The target was a DUF1214 domain-containing protein from Rhodobacterales.

Target sequence: MSFRNGGQGCCGCHDAVRSNVGRGGLPEQEALYLGVEPRLPVGEHRIDVSAVVPVGAFWSISLYNAAGFFEPNAFDGYVVNSVMGKRNDDGSPTVHLGGCEDGRVNCLPIMEGWNYTVRLYQPSPEILDGSWAFLSARPMQ

Starting minibinder: QKYEDEDIIALIIFEVEGIIIELVKTISVKGKTEDEVKEILKEIVKKYIKEKGLDISKLKSFEVELHRKTGPKYIEVDIN

Structure prediction before any mutation:
Amino acid sequence: MSFRNGGQGCCGCHDAVRSNVGRGGLPEQEALYLGVEPRLPVGEHRIDVSAVVPVGAFWSISLYNAAGFFEPNAFDGYVVNSVMGKRNDDGSPTVHLGGCEDGRVNCLPIMEGWNYTVRLYQPSPEILDGSWAFLSARPMQ
Amino acid sequence: QKYEDEDIIALIIFEVEGIIIELVKTISVKGKTEDEVKEILKEIVKKYIKEKGLDISKLKSFEVELHRKTGPKYIEVDIN
Repeated sequence: MSFRNGGQGCCGCHDAVRSNVGRGGLPEQEALYLGVEPRLPVGEHRIDVSAVVPVGAFWSISLYNAAGFFEPNAFDGYVVNSVMGKRNDDGSPTVHLGGCEDGRVNCLPIMEGWNYTVRLYQPSPEILDGSWAFLSARPMQ
Repeated sequence: QKYEDEDIIALIIFEVEGIIIELVKTISVKGKTEDEVKEILKEIVKKYIKEKGLDISKLKSFEVELHRKTGPKYIEVDIN
């Protein structure tokens, strides 16, 4: 009997997560790229980001259409990162995916087939060994 | 070979003086060659480095994700 029996298996396995090691000039120790295909419909979703993400530099989330492009939009909403992103009162940033028309902060507009990449610059050992991970995108209700 | 796109969106990632910088810029590219587009990207980075008072001779990496009509393209740019 595998530990996945009964549908209570790997909680992080519901999203299609693919890592892209920092190719294109940055060595792996300086950048880790994690491509995520959440396979969620158009709607309102969020990523609850920890107030402390264990990176020496910064993190970013970039949002792509189904074909892997930035989709031009009225919000210029392509990337949210820890340098420019707004933080909640407890220091945590919330990244919104969809629902940007109401002017919410840290918002990336989405479309059919949306997906995103998490970039972690100067990742700590716990990121590299997988003992620390970003939470998945989840519906706003 | 020349770009047919009017504008493209560039995700620019570079490291200078141990600082990693990420910029998103829309650039006008219609009728430009790859080399001409690289020159536009170099000028963006040079200007940013100068404005921040950083030393461009300490640039260690310079990569770009170009979002064209035909798909994203990943390039490394030599600042020289």

All structures and binding effects described here were computed, not measured.

## Mutant 1: L11E

The predicted outcome of L11E was a loss of affinity. L11, on the binder's first strand, had rested against target F70, and the mutant could not be placed reliably on the target. A carboxylate is costly to strip of water and probably made a poor partner for that aromatic ring.

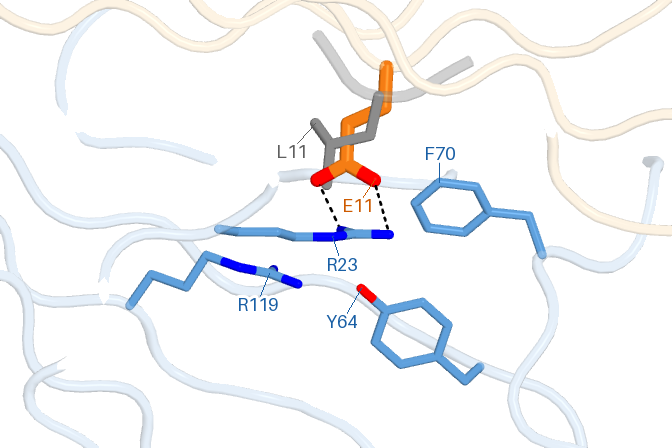
L11E among target R23, Y64, F70 and R119, with the old side chain gray, the new one orange and target residues blue. These views use one predicted model apiece and draw its polar contacts as dashes; a bond that most other predictions lack is treated as absent in the text.

## Mutant 2: E22F

When E22F was put into the binder, predicted affinity fell. On the second strand, E22 had lain against target F58 and hydrogen-bonded to target S60, N81 and Y121. The mutant's position was uncertain, but phenylalanine cannot make those bonds, which suggests that a nonpolar ring was no substitute for them.

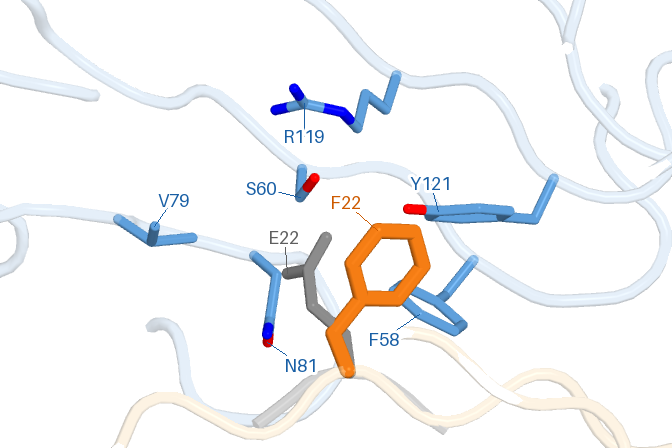
E22F laid onto the earlier pose, with target F58, S60, N81 and Y121.

## Mutant 3: I9M, I13L, V24A

The modelled grip of the I9M, I13L, V24A mutant loosened. On the binder's first two strands, I9 had contacted target F70 and Y78, I13 target Y121, and V24 target Y78 and V79. All three stayed nonpolar, so shape or size may have mattered, but no dependable complex emerged and no single swap could be blamed.

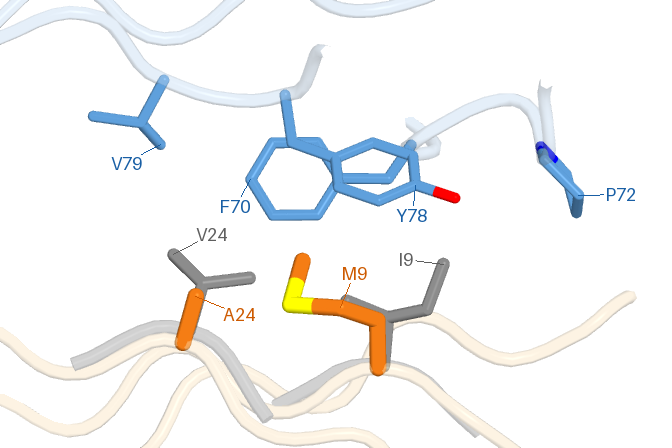
I9M and V24A laid onto the earlier pose, with target F70, P72, Y78 and V79.

## Mutant 4: E65L

For E65L, the prediction was weaker binding. From the third strand, E65 had formed a salt bridge with target R119 and both leaned on and hydrogen-bonded to target Y64. The mutant had no clear binding mode. Leucine offers neither polar interaction, the likely reason for the loss.

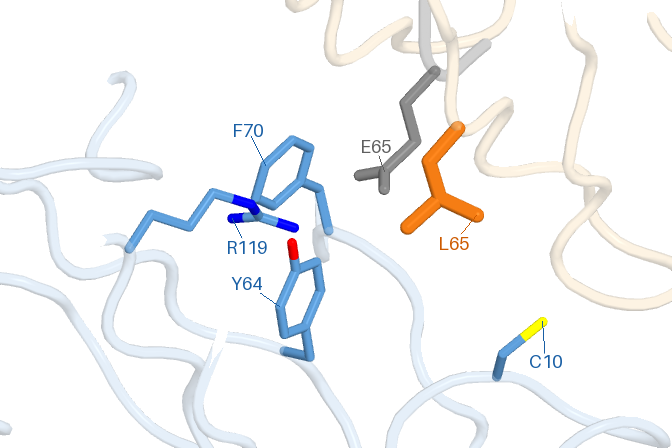
E65L with target Y64, F70 and R119.

## Mutant 5: K69L

With K69L in the binder, computed affinity dropped. This lysine, in the loop after the third strand, had only grazed target F69. So faint a contact did not explain the loss, or why the mutant's placement became uncertain.

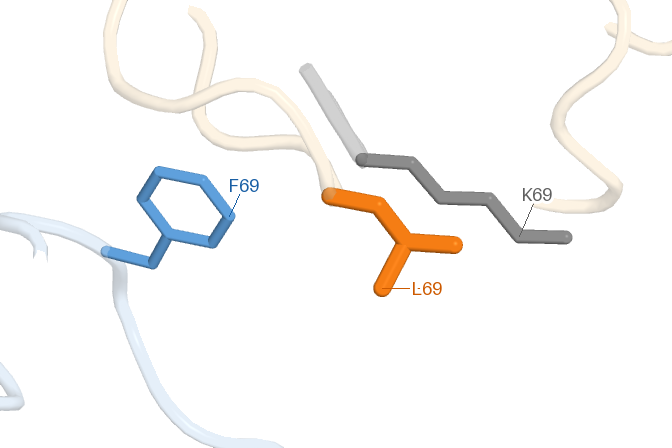
K69L laid onto the earlier pose, with target F69.

## Mutant 6: E22R

The E22R mutant was predicted to hold the target less tightly, and its orientation was unresolved. Arginine is long, positive and a hydrogen-bond donor, whereas glutamate is an acceptor. Together with E22F, this suggested that target S60, N81 and Y121 suited a compact acceptor.

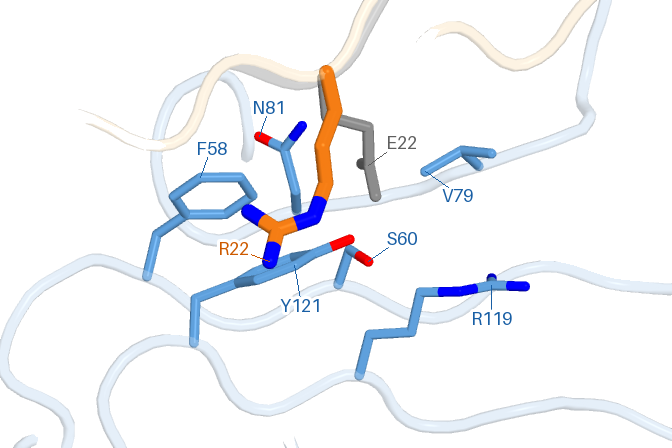
E22R laid onto the earlier pose, with target S60, N81, R119 and Y121.

## Mutant 7: L11K, E63D, K69R

The computed result of L11K, E63D and K69R was reduced affinity, with no trustworthy pose. L11K put a charge where leucine had met target F70, and E63D shortened a third-strand side chain that had touched target G24 and hydrogen-bonded to target Y33. K69R kept the loop's charge near target F69. Either of the first two could plausibly have hurt, but the swaps were not separated.

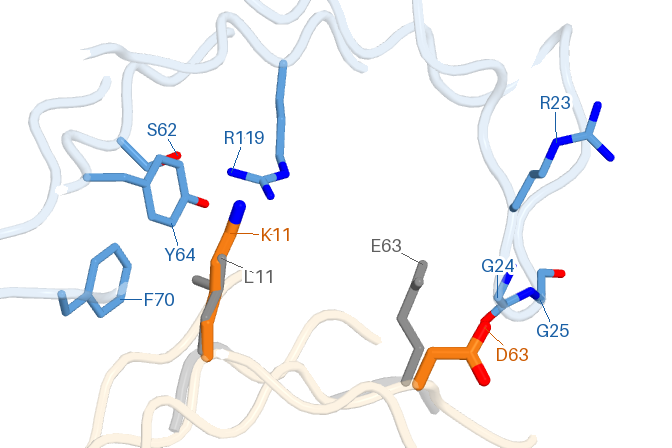
E63D and L11K laid onto the earlier pose, with target G24, Y64, F70 and R119.

## Mutant 8: R68I

When R68I entered the binder's loop, predicted affinity rose. The swap removed a positive charge, but arginine and isoleucine alike only brushed target F69, so the contacts left the gain unexplained. This mutant replaced the starting sequence as the working design.

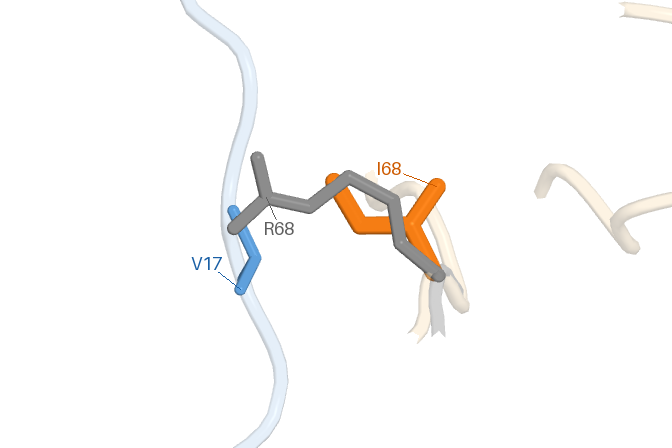
R68I with target V17, the old binder laid onto the new pose.

## Mutant 9: I13M, I20L, E63R

Adding I13M, I20L and E63R loosened the working design's predicted grip. Binder I13 and second-strand I20 had both rested on target Y121, with I20 also meeting target F58, while binder E63 had hydrogen-bonded to target Y33. Reshaped nonpolar contacts or the reversed charge could have been responsible, but the complex was too uncertain to tell.

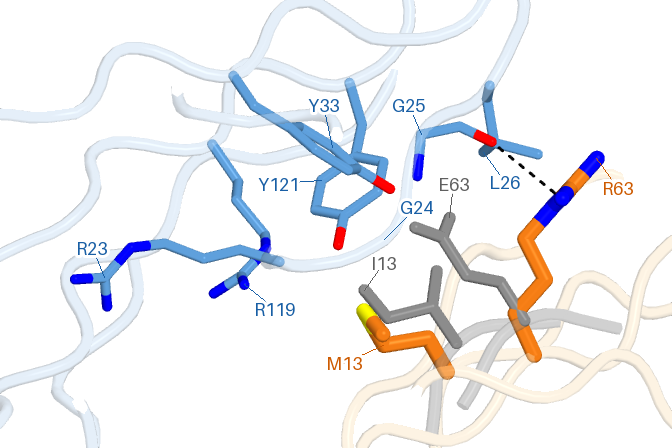
E63R and I13M with target G24, L26, Y33, R119 and Y121.

## Mutant 10: F62V, E65W, K73T

The predicted outcome of F62V, E65W and K73T was a large loss of affinity, without a settled pose. Binder F62 and K73, on the third and fourth strands, had made no lasting target contact. Tryptophan could not reproduce the salt bridge from binder E65 to target R119, which echoed E65L, although the other swaps might have contributed through the binder's fold.

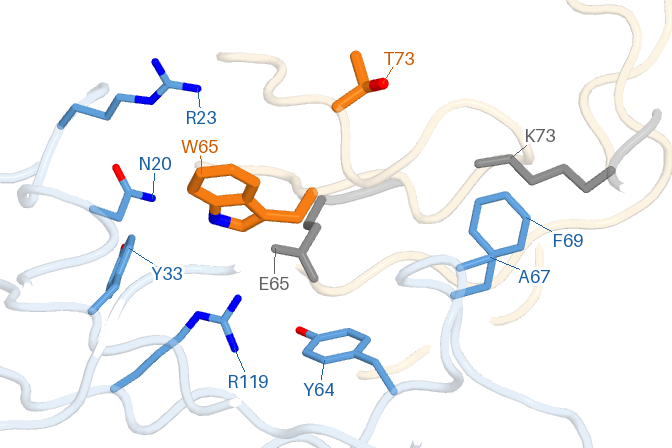
E65W and K73T with target R23, Y33, Y64, F69 and R119.

## Mutant 11: E15D, I20M, L66I

When E15D, I20M and L66I were introduced, modelled affinity declined. On the first strand, D15 no longer sat close to the like charge of target E30. Binder M20 kept target F58 and Y121 and added A57, while loop position 66 still had no stable target contact.

However, the binder shifted, losing the hydrogen bonds from its E22 to target Y121 and from its E63 to target Y33, along with the packing of its E65 against target Y64. These losses apparently outweighed any local benefit.

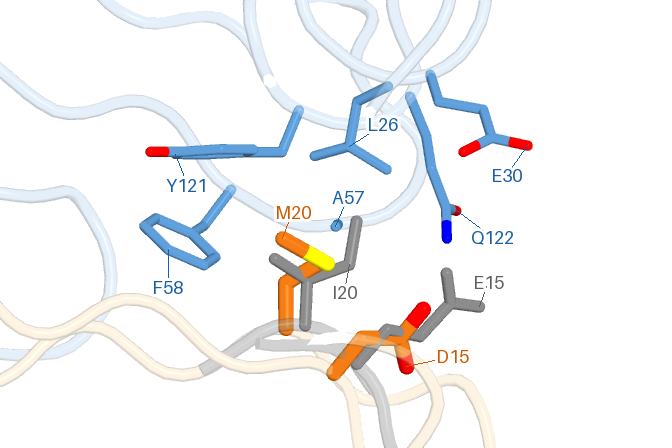
I20M and E15D with target E30, A57, F58 and Y121.

## Mutant 12: H67N, I68K, K69D

The predicted grip of the H67N, I68K, K69D mutant tightened greatly. In the binder's loop, H67 had lain against target Y64, F69 and F70 and hydrogen-bonded to the F70 backbone. N67 instead bonded to the backbone of target A67 and G68 and nestled against G68 and F69.

Where binder I68 had merely skimmed target F69, K68 formed a salt bridge with target E37, a hydrogen bond to target N115 and a backbone-to-backbone bond with target G68, while lying along Y64 and G68. Binder D69 lightly touched target A66, A67 and G68, where K69 had lacked a steady partner. The pose shifted, and binder I9 also reached target P72.

The new polar network probably drove the gain, though no swap could be credited alone. All three were carried forward in the working design.

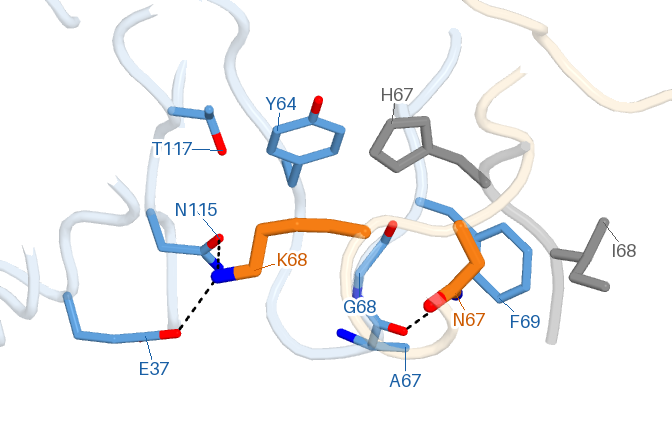
H67N and I68K with target E37, Y64, A67, G68, F69 and N115, the old binder laid onto the new pose.

## Mutant 13: I9T

For I9T, the prediction was essentially unchanged affinity. Threonine kept target F70 and Y78 but lost P72. Elsewhere, binder V24 gained contact with target F70, and binder E22 lost its hydrogen bond to target Y121. Threonine, branched like isoleucine, seemingly preserved enough packing. The working design kept I9.

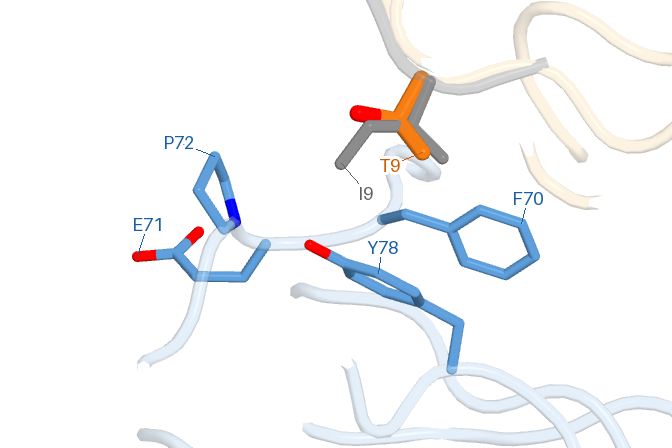
I9T with target F70, E71, P72 and Y78.

## Mutant 14: F14Y, N67L, Y74T

With F14Y, N67L and Y74T in the binder, expected affinity fell. First-strand position 14 lost a faint contact with target L26. Binder L67 still lay against target G68 and F69 but lacked asparagine's bonds to the target backbone, and fourth-strand T74 gave up tyrosine's contacts with target R23 and G24.

In the shifted pose, binder K68 gained hydrogen bonds to the backbone of target V36 and Y116, and binder D69 a salt bridge with target R4. These apparently did not compensate for the combined losses.

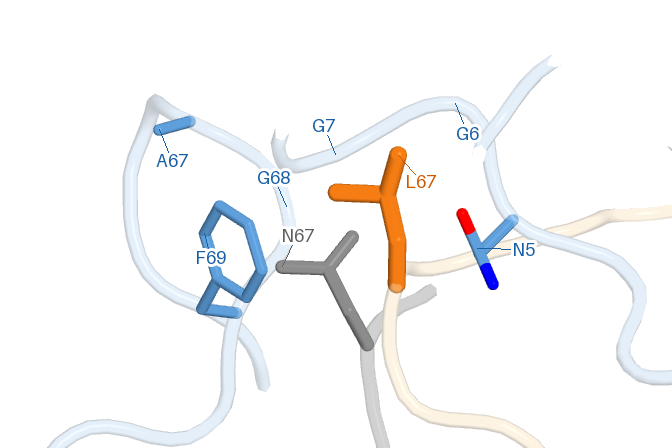
N67L with target A67, G68 and F69.

## Mutant 15: I13M

The computed grip of the I13M mutant loosened sharply. Isoleucine had sat against target Y121, whereas methionine only grazed target L26, Y33, R119 and Y121. The binder moved: its I20 gained target A57, but its E63 lost packing against target Y33, and its N67 lost both the bond to target A67 and packing against target G68. A compact, branched side chain here may have steadied the wider interface.

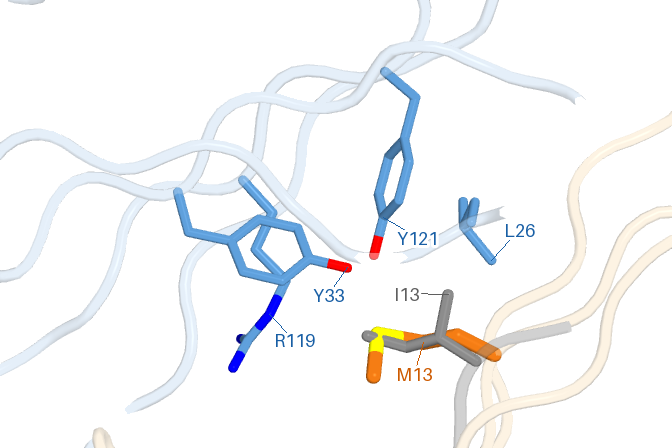
I13M with target L26, Y33, R119 and Y121.

## Mutant 16: I9D

The predicted outcome of I9D was lower affinity. Aspartate kept target F70 but lost P72 and Y78. As the pose shifted, binder I13 and I20 came off target Y121, and binder E22 off target F58. In exchange, binder I20 met target V83, binder V24 met target F70, and binder E63 hydrogen-bonded to target Y121. Since threonine had been tolerated, the likely problem was charge or lost branching rather than polarity itself.

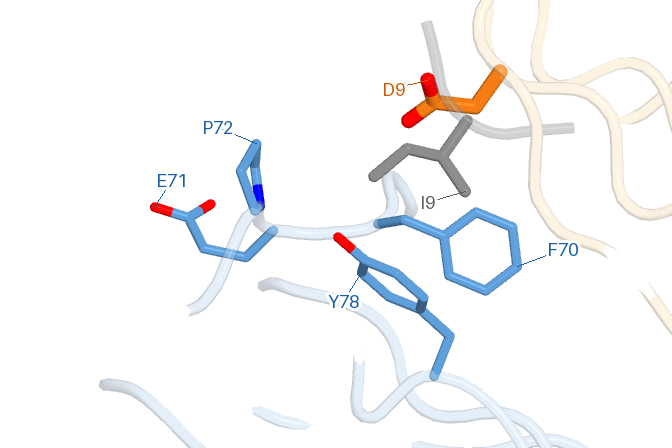
I9D with target F70, E71, P72 and Y78.

## What the target favored

The best design was mutant 12, predicted to bind far better than the start, from which it differed by H67N, R68K and K69D.

Final sequence: QKYEDEDIIALIIFEVEGIIIELVKTISVKGKTEDEVKEILKEIVKKYIKEKGLDISKLKSFEVELNKDTGPKYIEVDIN

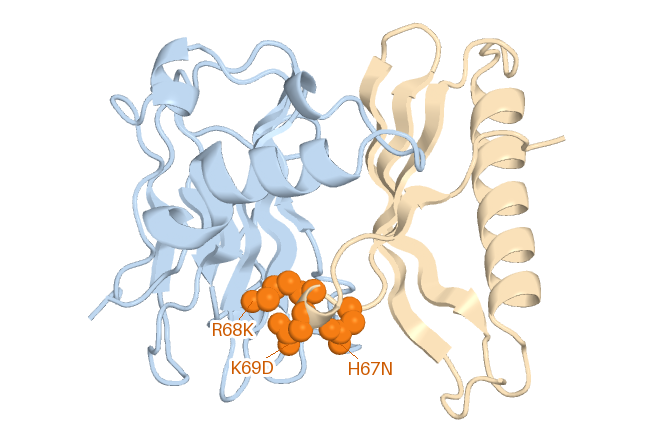
The final complex, with the target pale blue, the binder pale orange and side chains that differ from the start as orange spheres.

The predictions favored branched nonpolar side chains against the target's aromatic rings: binder I9, L11 and V24 over the patch formed by target F70 and Y78, and binder I13 and I20 at target Y121. They also favored keeping glutamate at binder position 22 for target S60, N81 and Y121, and at position 65 for target Y64 and R119.

In the binder's loop, they preferred N67, K68 and D69 as a set, with the amide bonding to the target backbone and the lysine reaching target E37 and N115. Binder E63 at target Y33 and binder Y74 at target R23 and G24 also looked worth keeping, though neither was changed alone.

The predictions argued against acidic residues at binder positions 9 and 11, methionine at 13, phenylalanine or arginine at 22, and nonpolar replacements at 65. Even a conservative swap could be costly when the whole binder shifted with it.